The target is an ACT domain-containing protein from Gammaproteobacteria.

Target sequence: MPRNGGPRLAIVNANVPHMIERISKAISGAGINIMDMLNKSRGDIACTLVDTAASVSAETVAQISDIEGVLGVRVL

Starting binder sequence: SSGEMSAEEFLGALVWMGALTEENAREFDPEDVEAMRRRAEGVLSSRALARFHEDFKREAPELVERYAERARRQ

All structures and binding changes described here are computational predictions, not experimental observations.

The first variant makes the binder substitutions D29->F, D32->E and M36->T. Both aspartates form salt bridges with target R74, while M36 rests against target V12, L71 and G72. Predicted affinity falls sharply from the starting design. E32 keeps its bridge and T36 its neighbors, but F29 meets R74 without a charge. The lost ion pair or the smaller, more polar threonine may be responsible.

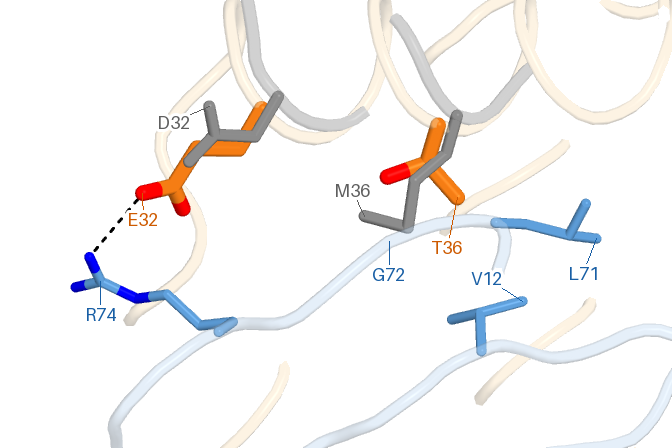
M36->T and D32->E near target V12, L71, G72 and R74, with old side chains gray, new ones orange and target residues blue. The close-ups each come from a single predicted structure, whose polar contacts are dashed; only those that persist from model to model count as bonds in the text.

Next come L14->P, D29->E and F52->M. In the starting design, L14 touches target V12, D29 pairs with target R74, and F52 lies against target R42 and I45. The variant is a much poorer predicted binder. E29 preserves the bridge, but P14 trades V12 for target C47, and M52 loses R42. Proline may also distort the first helix.

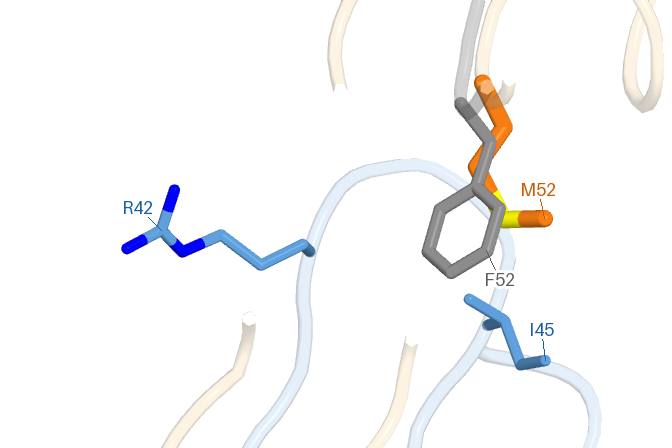
F52->M beside target R42 and I45.

L14->T, A19->K and L49->I alter the binder's contact with target V12, a loop alanine against target K40 and C47, and a leucine grazing target I45. They are predicted to impair binding severely. The model finds no reliable placement for this binder. Plausibly, K19 crowds and repels K40, while threonine covers V12 poorly.

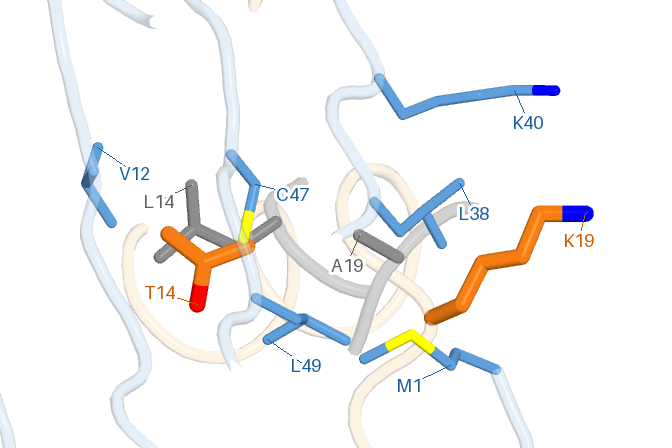
A19->K and L14->T among target M1, V12, L38, K40, C47 and L49.

L14->N and A19->Y revisit the binder residues facing target V12 and target K40 and C47, respectively. Predicted affinity decreases greatly, and the binding arrangement becomes uncertain. Asparagine is a polar partner for valine, and tyrosine may not fit where alanine sits.

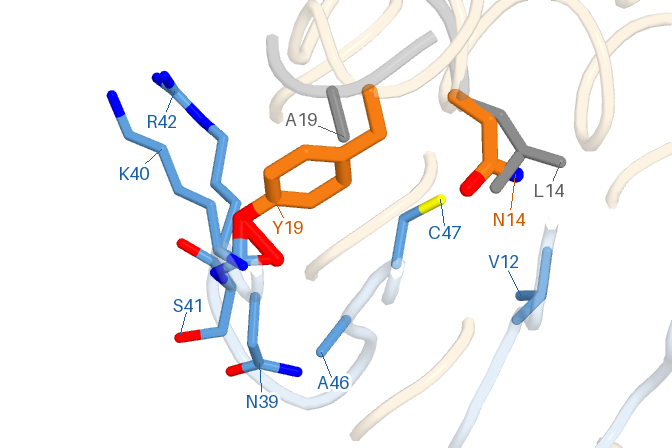
A19->Y and L14->N near target V12, K40, R42 and C47.

A19->L, F28->D and D29->G change binder loop residues. A19 meets target K40 and C47, F28 covers target A10, R74 and L76, and D29 pairs with R74. The combination is predicted to diminish binding greatly. No dependable complex emerges, so the cause is unclear, though extra bulk at 19 and loss of the ring at 28 are candidates.

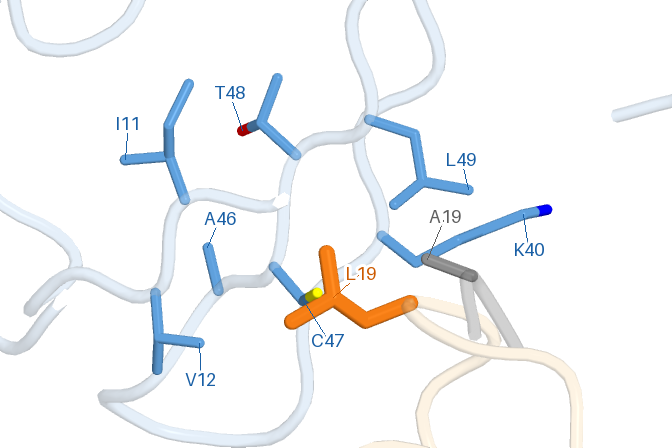
A19->L, overlaid on the starting pose, near target V12, K40, C47 and L49.

F28->A and L44->E replace the binder's ring over target A10, R74 and L76 and its leucine against target D44 and I45. Predicted affinity falls far below the starting design's. The model cannot settle on a pose. Both substitutions remove hydrophobic surface, and the new glutamate could repel target D44.

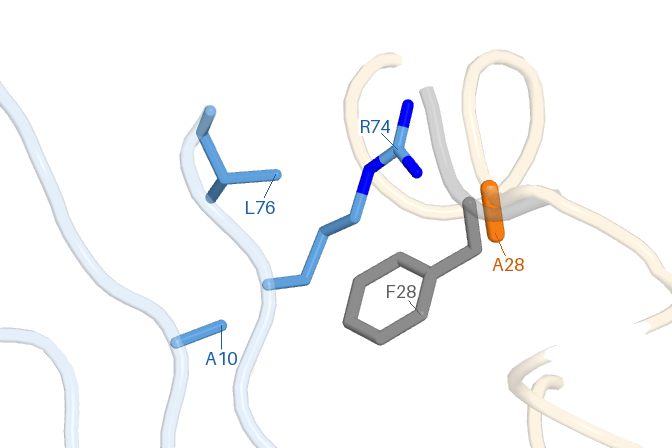
F28->A, overlaid on the starting pose, with target A10, R74 and L76.

In the variant with N24->E and V43->R, the original asparagine hydrogen-bonds to target R8 and touches target L76, and the valine touches target L71. Predicted affinity rises, and this becomes the running best. E24 forms salt bridges with target R3 and R8 while retaining L76. R43 reaches target E68 and G69 as well as L71, and binder F10 gains target I45. An acid suits the arginine pair, although either substitution could supply the gain.

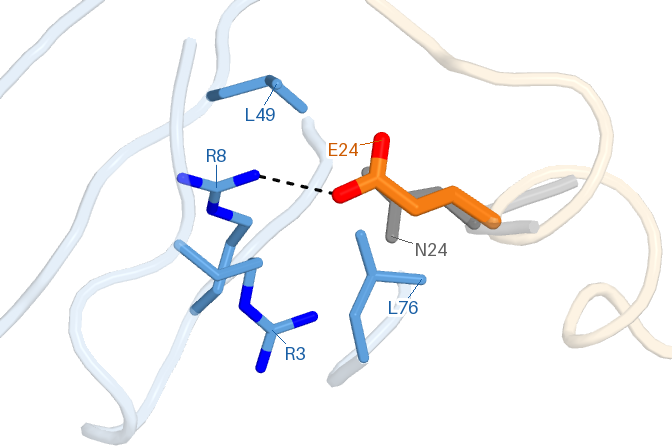
N24->E with target R3, R8, L49 and L76.

L20->W, E27->Y and F52->Y are applied to the new running best. Binder L20 only brushes target A10, C47, L49 and L76. E27 has a backbone hydrogen bond to target R74 and touches L76, and F52 meets target R42 and I45. The result is a far poorer predicted binder. Both tyrosines keep these contacts, and W20 presses against target A10, V12, C47 and L49. The contacts do not explain the loss, though crowding or the removed negative charge might.

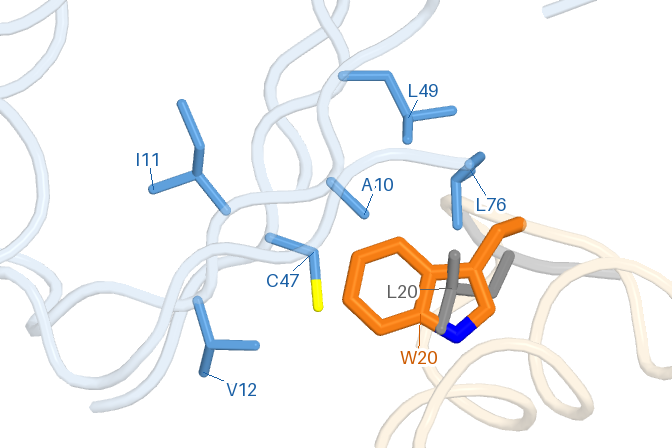
L20->W near target A10, V12, C47 and L49.

A19->S and F28->R replace the binder's alanine at target K40 and C47 and its ring at target A10 and R74. They are predicted to impair binding heavily, leaving the binder's position unresolved. Serine adds little bulk but is polar, and R28 would bring a positive charge close to R74.

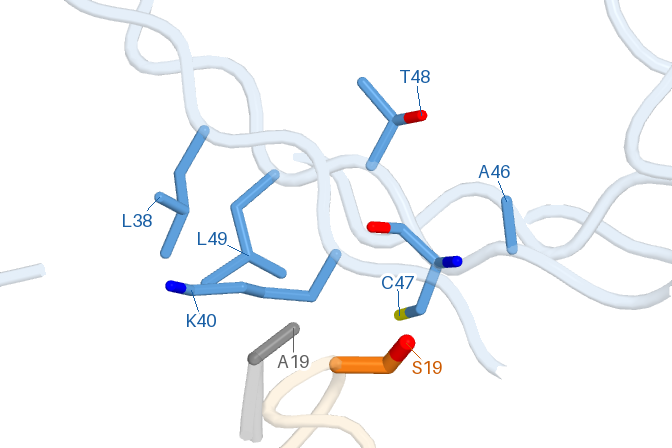
A19->S, overlaid on the running best's pose, near target L38, K40, C47 and L49.

The next variant combines D32->E, R39->K and R51->I. Binder D32 pairs with target R74, R39 hydrogen-bonds to the backbone of target S65 and V70 and touches L71, and R51 has no lasting contact. The set is predicted to improve binding and is carried forward. E32 both bridges and lies along R74, K39 keeps V70 and L71, and I51 stays clear. Binder F28 loses target A10. Glutamate's longer reach may help, which would suggest that the first variant's loss came from position 29 or 36.

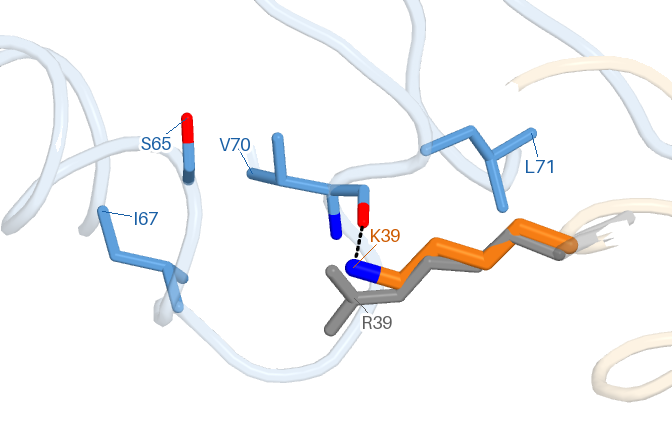
R39->K with target S65, I67, V70 and L71.

M17->R, E24->I and F52->W follow. Binder M17 spans target S41, R42, I45, A46 and C47, E24 pairs with target R8 and touches L76, and F52 covers target R42 and I45. Predicted affinity decreases steeply. The binder shifts, with R17 only skimming target R42 and G43, I24 meeting target L49, and W52 keeping just I45. Repulsion between R17 and R42 and the lost bridge to R8 are likely contributors.

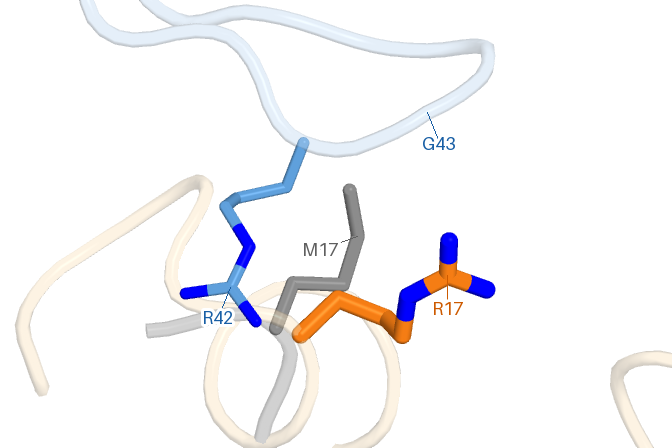
M17->R beside target R42 and G43, with the old binder overlaid on the new pose.

M17->V, M36->V and L44->Y change the binder side chains over the target's S41 to C47 stretch, its V12 and G72, and its D44 and I45, respectively. The variant is predicted to diminish binding drastically. No trustworthy pose results. Short, branched valines may lack methionine's reach, and tyrosine may be too large.

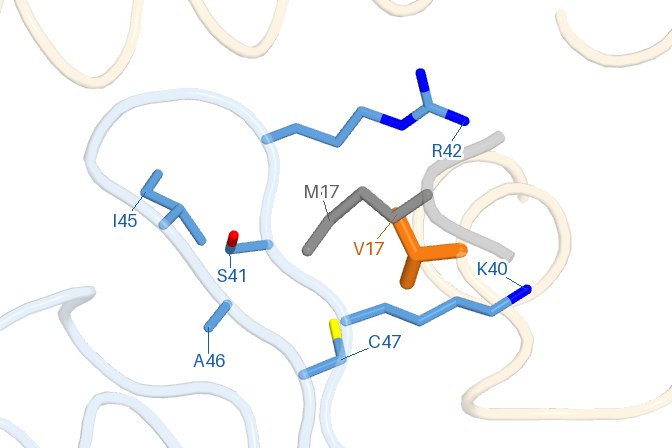
M17->V with target K40, S41, R42, I45, A46 and C47.

G42->D, I51->R and L63->E affect binder positions with no persistent target contact. This variant is a better predicted binder and becomes the running best. The restored R51 just grazes target D44, and neither new acid makes steady contact. Binder M17 gains target K40 while losing S41, R42 and I45. These contacts offer no clear explanation, so the benefit may come from the binder's fold or overall charge.

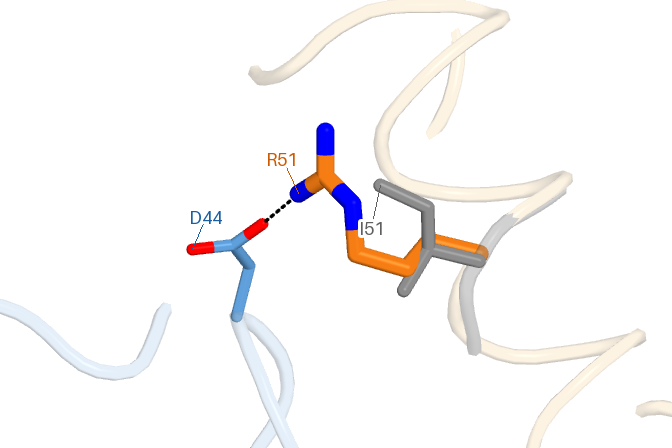
I51->R beside target D44.

L44->D, A48->V and F52->L alter the binder's cluster around target R42, D44 and I45. Binder L44 touches D44 and I45, A48 touches D44, and F52 touches R42 and I45. Predicted affinity falls a long way, and the model gives no convincing complex. The new aspartate would face a like charge, while valine and leucine may spoil the close fit.

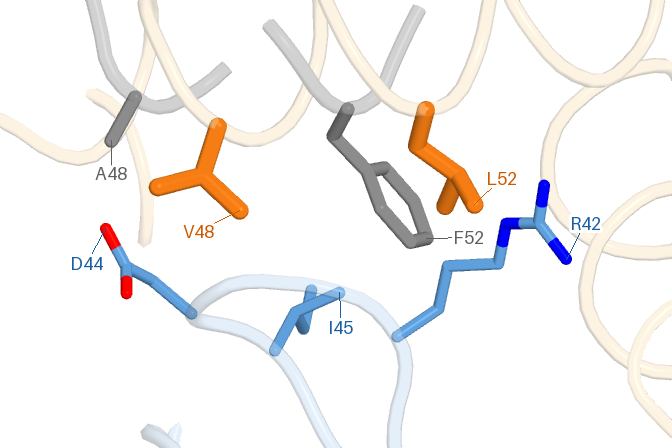
F52->L and A48->V with target R42, D44 and I45.

Another variant carries F28->W, D29->S and A48->M. Binder F28 rests on target R74, D29 now only brushes it, and A48 meets target D44. Together they are predicted to impair binding greatly. W28 extends to target A10 and V12, S29 loses contact, and M48 stays on D44. Binder F10 loses V12, and M17 returns from target K40 to S41, R42 and I45. The larger side chains may displace their neighbors.

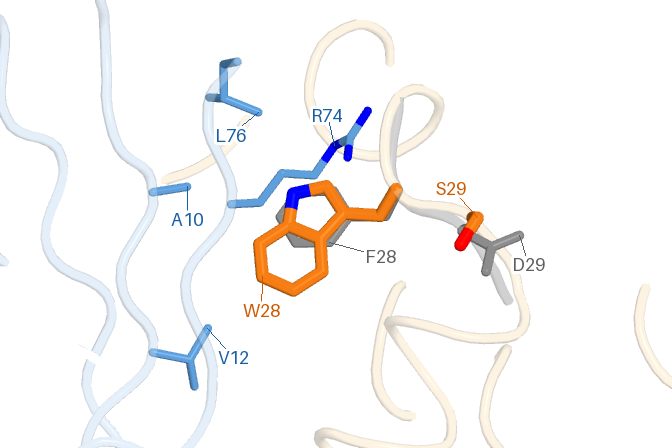
F28->W and D29->S with target A10, V12, R74 and L76.

F28->E and E32->L replace the binder's ring against target R74 and its salt bridge to that residue. Predicted affinity decreases markedly. E28 takes over the bridge, L32 makes no steady contact, and binder M17 and A19 both lose target K40. Exchanging the acidic and hydrophobic positions apparently does not reproduce the original fit.

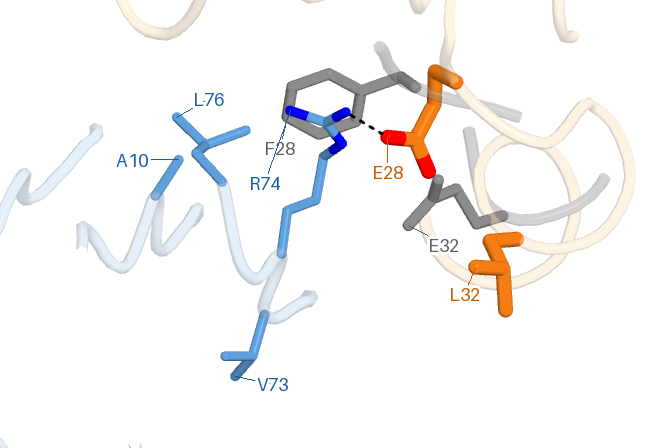
F28->E and E32->L with target A10, V73, R74 and L76.

The best design overall carries N24->E, D32->E, R39->K, G42->D, V43->R and L63->E. It is a far better predicted binder than the start, and its interface is modelled with confidence.

Final binder sequence: SSGEMSAEEFLGALVWMGALTEEEAREFDPEEVEAMRRKAEDRLSSRALARFHEDFKREAPEEVERYAERARRQ

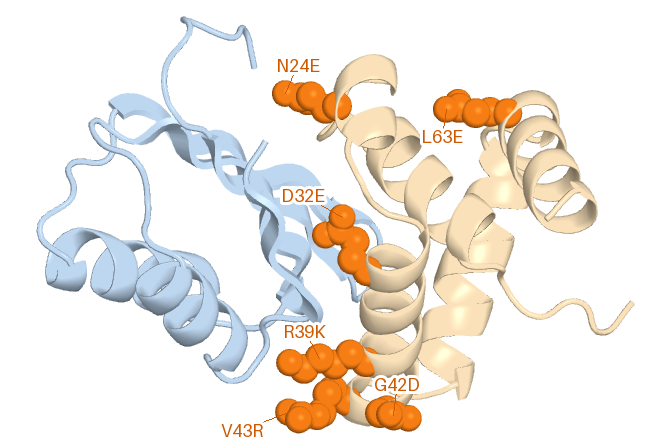
The final complex, with the target pale blue, the binder pale orange and side chains that differ from the start as orange spheres.

The predictions favor hydrophobic side chains on the target's strands, with acids at the surrounding arginines. Binder F10, L14 and M36 cover target V12, while M17, a small A19 and L20 lie along target K40 and C47. Binder W16, L44, A48 and F52 cover target R42, D44 and I45, and F28 rests on target R74. Among the charges, binder E24 pairs with target R3 and R8, E32 with R74, and E59 with R42. Binder E27 touches target L76, and K39 hydrogen-bonds to the target backbone at S65 and V70.

The predictions argue against polar residues or proline at binder position 14, enlarging A19, replacing M17, F28, M36 or F52, and placing like charges near target K40, R42, D44 or R74. Larger aromatics can add contacts without raising predicted affinity. Because every variant combines substitutions, these preferences are inferred from groups, and none is established for a single position.